# Antibody Fv variants against a bacterial ROK family protein

Target, a bacterial ROK family protein: MPNLGFDIGGTNLRVLRLNDDGSSSALQQQQHPNEPEAIISIVVKLARTLIQETTESITTIGVGCAGHVLPTGVIKSSPNLPNFIDFPLKQILEEEIQTQVLVENDANCSAWAEYQIGAG

Starting Fv, numbered sequentially along each chain: VH: QVQLQQSGPRLVRPSQTLSLTCAISGDSISNSRSQWSWIRQSPSRGLEWLGRTEYKGSWNNYYAVSVKSRITVNPDTSRNQFTLQLNSVTPEDTALYYCARLVFLDDFSVAFDYWGQGTLVTVSS VL: QSALTQPASVSGSPGQSITISCTGTSSRPFFLIDLSWYQQHPDKAPKVLLYDVSKRPSGVSSRFSGSKSGNTASLTISGLQAEDQADYHCSSYRFKGPSVFGGGTKLTVL

All structures and binding outcomes below were computed, and none was measured.

## 1. Light-chain Phe95Lys

Phe95, in CDR-L3, rested against target Arg48, Ile51 and Ile97. Lysine here sent predicted binding far below that of the parent sequence. No reliable pose emerged, but a charge probably suited the two isoleucines poorly.

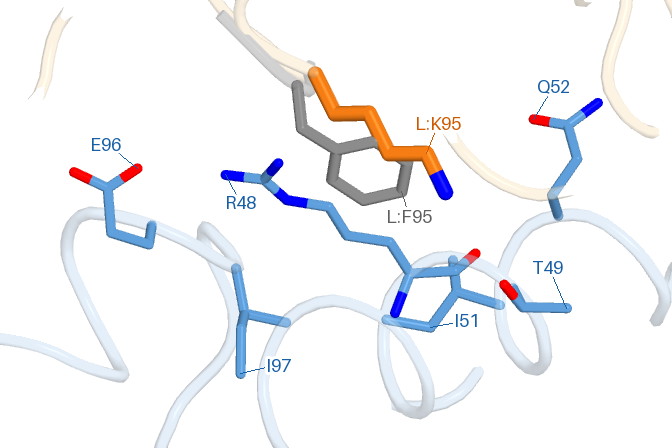
Light-chain Phe95Lys overlaid on the parent pose, with the old side chain gray, the new one orange, and target Arg48, Ile51 and Ile97 among the blue residues. Each close-up shows one of several predicted models, with close polar atoms joined by dashes; the text goes by what most predictions agree on, which may be fewer bonds.

## 2. Light-chain Phe95Tyr

This mutation added a hydroxyl to the same ring beside target Arg48, Ile51 and Ile97. The variant's computed affinity came out behind that of the parent sequence. Its pose was uncertain, though the loss suggested that this patch disfavored even a small polar addition.

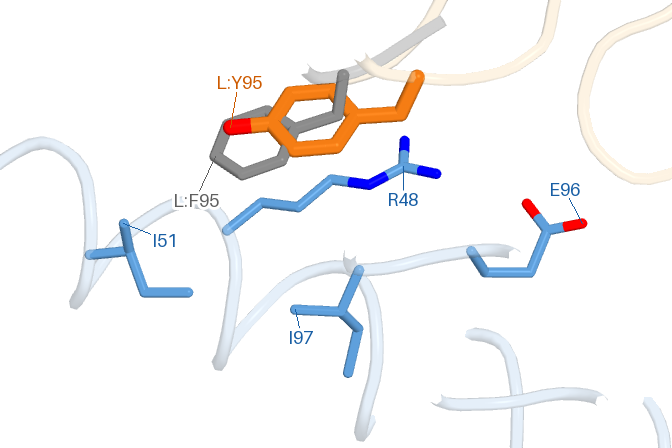
Light-chain Phe95Tyr with target Arg48, Ile51, Glu96 and Ile97.

## 3. Heavy-chain Ser32Tyr

Ser32, in CDR-H1, shared a backbone hydrogen bond with target Gln52. With tyrosine in place, predicted binding was roughly maintained, and the mutation was not kept. Tyr32 preserved the bond and leaned on target Gln52 and Glu53, apparently to little benefit.

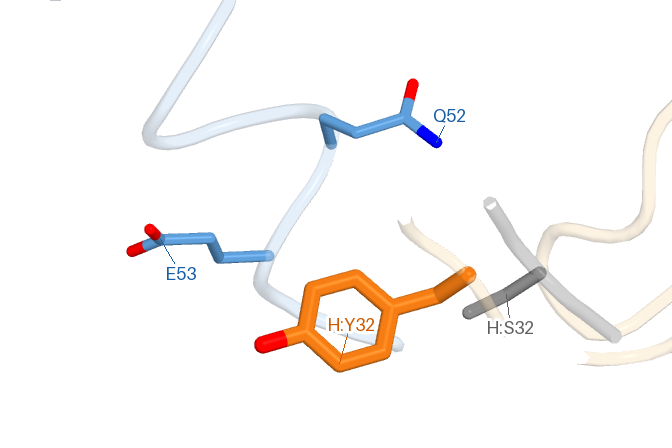
Heavy-chain Ser32Tyr with target Gln52 and Glu53.

## 4. Light-chain Arg94Trp

Arg94, in CDR-L3, formed a salt bridge with target Glu95. In the tryptophan variant, the modelled hold on the target was weaker. The complex could not be placed with confidence; losing a positive charge beside an acidic patch was a plausible cause of the decline.

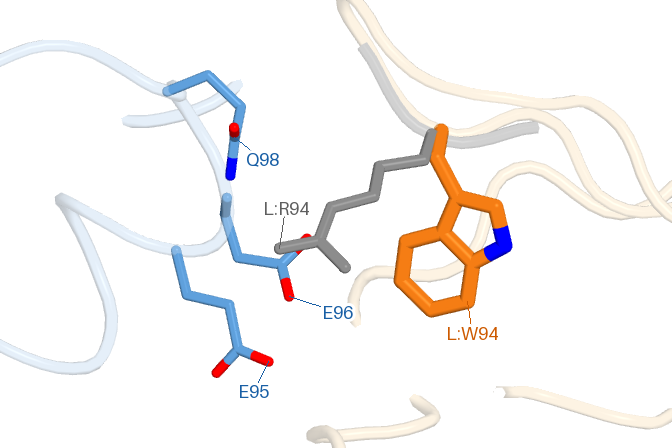
Light-chain Arg94Trp with target Glu95, Glu96 and Gln98.

## 5. Heavy-chain Gln35Leu

Gln35, in CDR-H1, had no consistent contact with the target. Given leucine, the variant was expected to surpass the parent sequence in binding, and the mutation was carried forward. Leu35 made no lasting contact either, so the interface did not explain the gain.

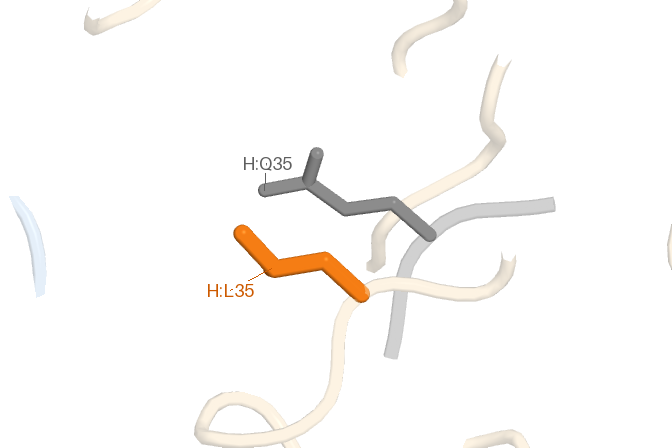
Heavy-chain Gln35Leu, with no target residue near enough to draw.

## 6. Heavy-chain Lys56Asn

Lys56, in CDR-H2, lay against target Gln52 and hydrogen-bonded to the backbone of target Thr54. The asparagine variant was predicted to bind far more weakly than the parent sequence. It gave no dependable pose. The shorter side chain may have failed to reach a backbone contact that mattered in this background.

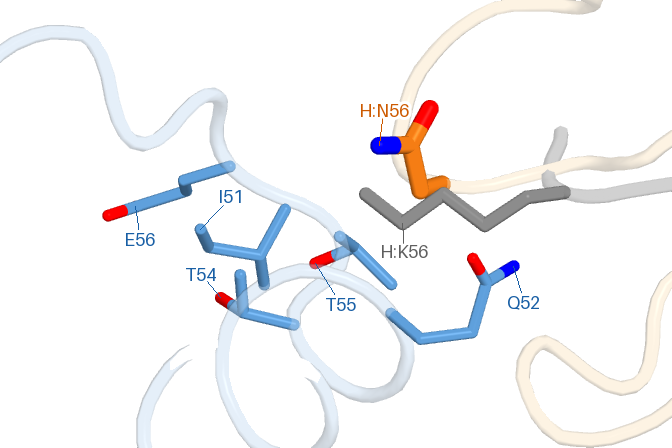
Heavy-chain Lys56Asn with target Ile51, Gln52 and Thr54.

## 7. Light-chain Tyr93Trp

Tyr93, in CDR-L3, only grazed target Arg48. Tryptophan left predicted binding about flat, and the parent sequence stayed. The larger ring touched Arg48 just as lightly, consistent with a peripheral position.

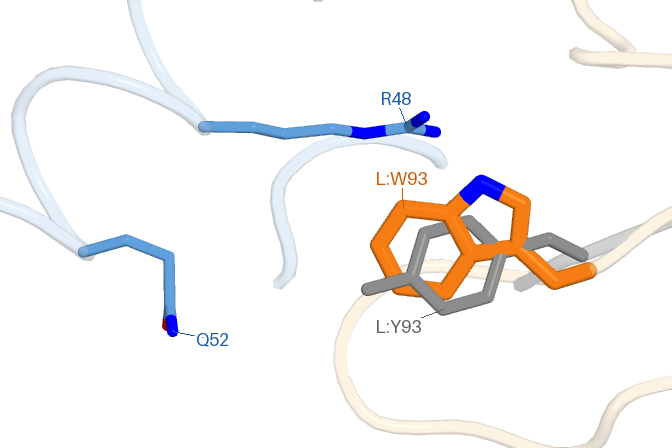
Light-chain Tyr93Trp with target Arg48 and Gln52.

## 8. Heavy-chain Lys56Asn + light-chain Phe31Pro

Heavy-chain Lys56 contacted target Gln52 and the Thr54 backbone, while light-chain Phe31, in CDR-L1, had no stable contact in the parent sequence. The variant's computed affinity came out far ahead, and both mutations were carried forward.

Asn56 kept only the packing against Gln52, and Pro31 made no steady contact. Elsewhere, light-chain Pro29 and Phe30 settled against target Ile92 and Phe87, respectively. Target Lys45 gained a hydrogen bond from heavy-chain Ser109 and was no longer near the like charge of light-chain Lys55. Since Lys56Asn alone had fared poorly, proline probably made the difference, perhaps by reshaping CDR-L1 so that its neighbors reached hydrophobic surface. It was not tested alone, however.

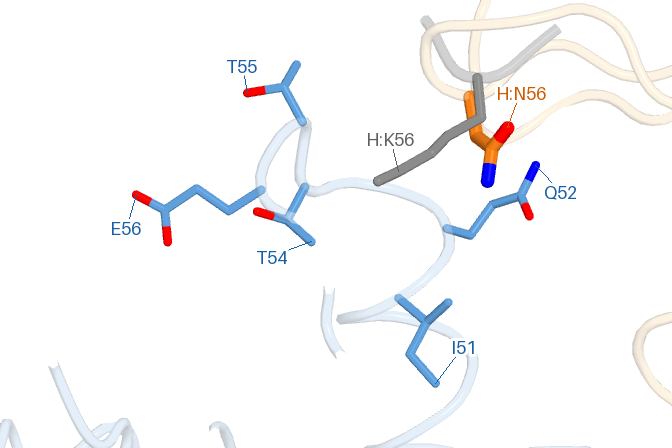
Heavy-chain Lys56Asn in the paired variant, with target Ile51, Gln52 and Thr54.

## 9. Heavy-chain Val110Glu + light-chain Arg94Tyr

Heavy-chain Val110, in CDR-H3, brushed target Arg48, and light-chain Arg94 now formed salt bridges with target Glu95 and Glu96. With both mutations applied, predicted binding was greatly reduced.

Glu110 formed no salt bridge with Arg48, and Tyr94 had no consistent partner. Heavy-chain Phe108 and Ser109 lost their hydrogen bonds, and light-chain Arg28 sat near the like-charged target Arg48. The missing salt bridges probably contributed, in line with variant 4, but the two mutations' effects could not be separated.

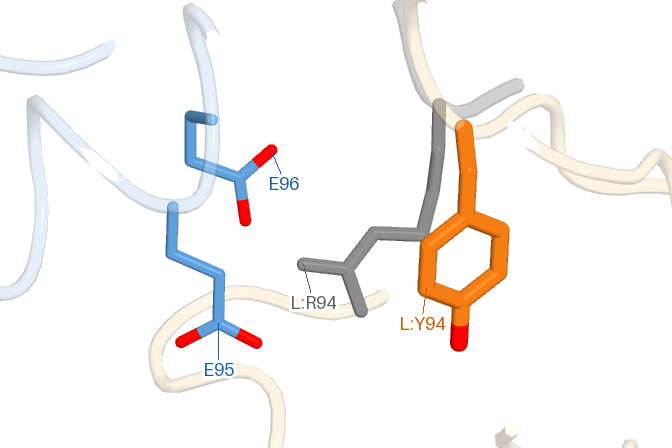
Light-chain Arg94Tyr with target Glu95 and Glu96.

## 10. Heavy-chain Ser109Lys

Ser109, in CDR-H3, hydrogen-bonded to target Lys45. In the lysine variant, the modelled hold on the target was weaker. Lys109 scarcely reached Lys45, and target Arg48 lost contact with heavy-chain Phe104 and light-chain Tyr93, as well as its bond to heavy-chain Phe108. A long cation facing a basic surface may have displaced the loop.

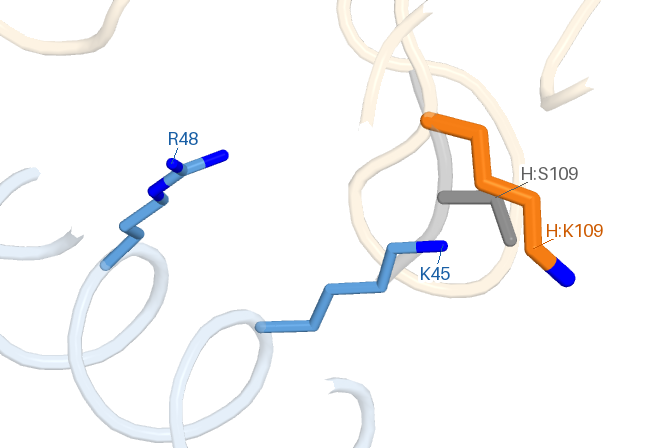
Heavy-chain Ser109Lys with target Lys45 and Arg48.

## 11. Heavy-chain Phe108Val

Phe108, in CDR-H3, covered target Lys45, Leu46 and Thr49 and shared a backbone hydrogen bond with target Arg48. Given valine, the variant was expected to fall short of the parent sequence in binding. Val108 reached only Lys45, and heavy-chain Phe104 and Ser109 also lost contacts, although heavy-chain Asp107 gained a backbone hydrogen bond with Thr49. Valine was probably too small to span this helix face.

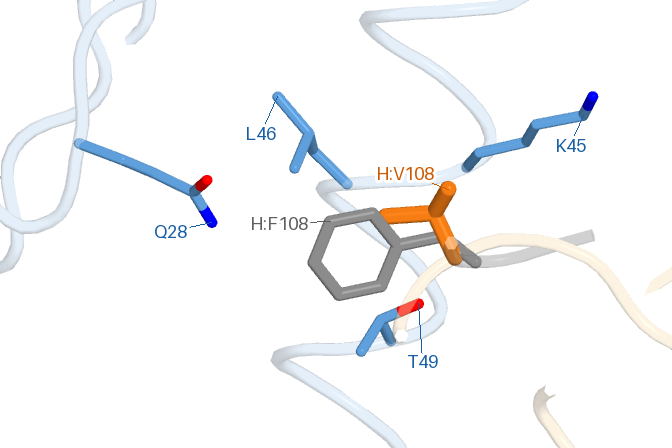
Heavy-chain Phe108Val with target Lys45, Leu46 and Thr49.

## 12. Light-chain Asp34Glu

Asp34, in CDR-L1, formed a salt bridge with target Arg48. The glutamate variant was predicted to bind far more weakly than the parent sequence. Glu34 kept the bridge and pressed against target Lys45 and Arg48, but heavy-chain Ser109 lost its bond to Lys45 and light-chain Arg94 its packing against target Glu95. The repositioned carboxylate may have disturbed its neighbors, though the contacts hardly explained so large a drop.

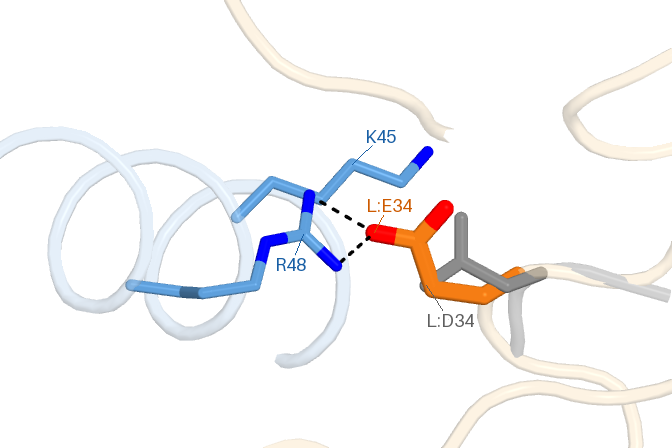
Light-chain Asp34Glu with target Lys45 and Arg48.

## 13. Heavy-chain Arg33Tyr + light-chain Phe95Gln

Heavy-chain Arg33, in CDR-H1, formed a salt bridge with target Glu53, and light-chain Phe95 still sat against target Arg48, Ile51 and Ile97. Together the mutations sent predicted binding sharply down. Tyr33 replaced the bridge with simple packing, while Gln95 kept Arg48 and Ile97 but lost Ile51. Either change could have contributed, and the earlier losses at light-chain position 95 made polar glutamine a reasonable suspect.

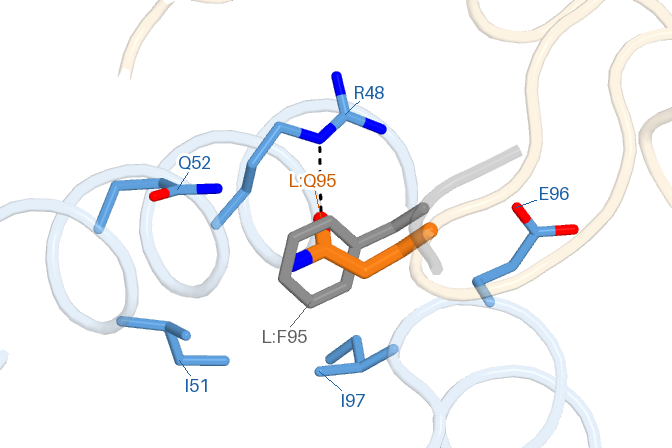
Light-chain Phe95Gln with target Arg48, Ile51 and Ile97.

## 14. Heavy-chain Phe104Glu + light-chain Leu32Arg

Heavy-chain Phe104, in CDR-H3, lay across target Arg48 and Gln52, while light-chain Leu32, in CDR-L1, skimmed target Glu37. The variant's computed affinity came out far behind that of the parent sequence.

Glu104 held no steady contact, and Arg32 only brushed target Glu95 and Glu96. The pose shifted, moving heavy-chain Phe108 from target Lys45 to Arg48 and Gln52 and breaking CDR-H1 bonds to target Gln52 and Glu53. The new charges apparently found no good partners, though neither mutation could be blamed alone.

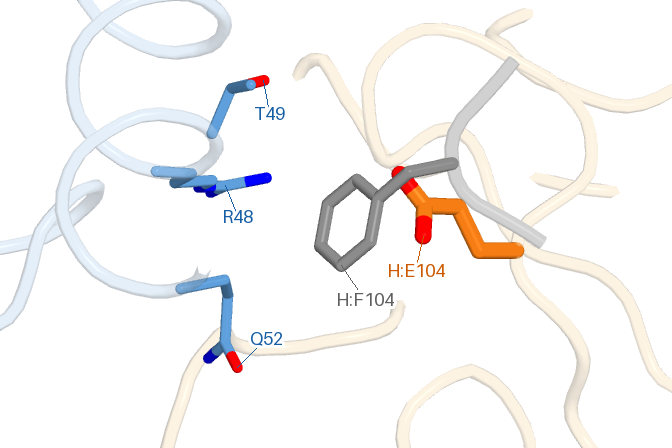
Heavy-chain Phe104Glu with target Arg48, Thr49 and Gln52.

## 15. Heavy-chain Ser32Tyr

In the current parent sequence, Ser32 still shared its backbone hydrogen bond with target Gln52. With tyrosine applied, predicted binding was about maintained, and serine stayed. Tyr32 kept the bond and spread along target Gln52 through Thr55, and heavy-chain Tyr55 gained a backbone bond with Gln52. Light-chain Arg94 lost its packing against target Glu95, possibly offsetting these additions.

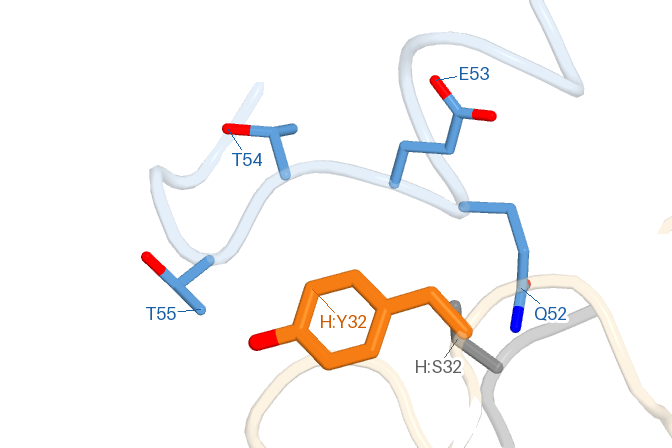
Heavy-chain Ser32Tyr with target Gln52, Glu53, Thr54 and Thr55.

## 16. Light-chain Asp34Tyr

Asp34 was still paired with the charge of target Arg48. Given tyrosine, the variant was expected to surpass the parent sequence in binding, and the mutation was kept.

Tyr34 hydrogen-bonded to Arg48 and lay against target Lys45. The backbone bond of heavy-chain Phe108 moved from Arg48 to Lys45, and heavy-chain Asp107 met target Thr49. A ring along the lysine's aliphatic stem, with a polar link to the arginine, may have outweighed the costs: target Glu53 lost its bridge to heavy-chain Arg33 and lay near the like-charged Asp107, and heavy-chain Phe104 left target Gln52.

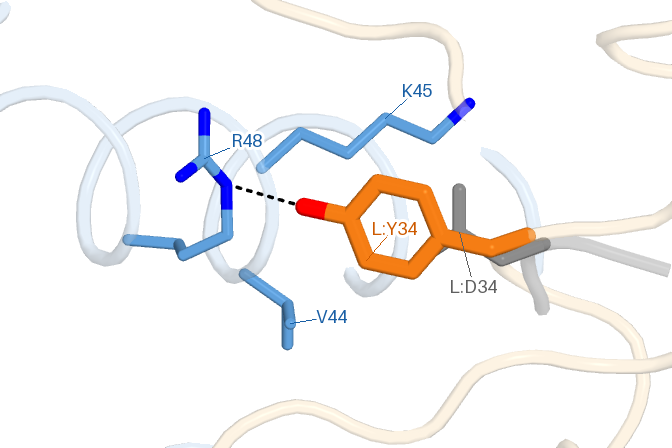
Light-chain Asp34Tyr with target Val44, Lys45 and Arg48.

## Final design and target preferences

The best design carried heavy-chain Gln35Leu + Lys56Asn and light-chain Phe31Pro + Asp34Tyr. It was predicted to bind far better than the starting Fv, with a confidently modelled interface.

Final sequence: VH: QVQLQQSGPRLVRPSQTLSLTCAISGDSISNSRSLWSWIRQSPSRGLEWLGRTEYNGSWNNYYAVSVKSRITVNPDTSRNQFTLQLNSVTPEDTALYYCARLVFLDDFSVAFDYWGQGTLVTVSS VL: QSALTQPASVSGSPGQSITISCTGTSSRPFPLIYLSWYQQHPDKAPKVLLYDVSKRPSGVSSRFSGSKSGNTASLTISGLQAEDQADYHCSSYRFKGPSVFGGGTKLTVL

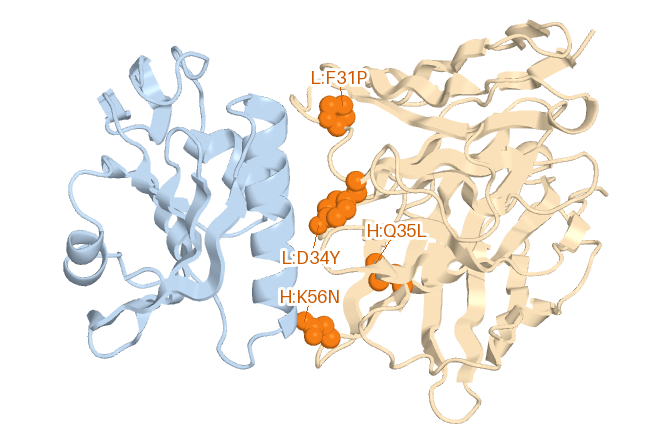
The final complex, with the target pale blue, the binder pale orange and side chains that differ from the start as orange spheres.

The predictions favored aromatic side chains along the target helix from Lys45 to Gln52: heavy-chain Phe108 and light-chain Tyr34 and Phe95, with less direct support for heavy-chain Phe104. They also favored a positive charge at light-chain position 94, facing target Glu95 and Glu96, and serine over lysine at heavy-chain position 109. In the final model, light-chain Pro29, Phe30 and Ile33 covered hydrophobic surface including target Ile40, Val44, Phe87 and Ile92. Light-chain Arg28, Asp52 and Lys68 paired with target Glu96, Lys45 and Glu37, respectively, though neither group was varied. Away from direct contact, the predictions favored heavy-chain Leu35 and, in combination with heavy-chain Asn56, light-chain Pro31.

The predictions disfavored polar or charged groups at light-chain position 95, aromatics at light-chain position 94, glutamate at light-chain position 34, the smaller valine at heavy-chain position 108, and heavy-chain Lys56Asn without the accompanying proline.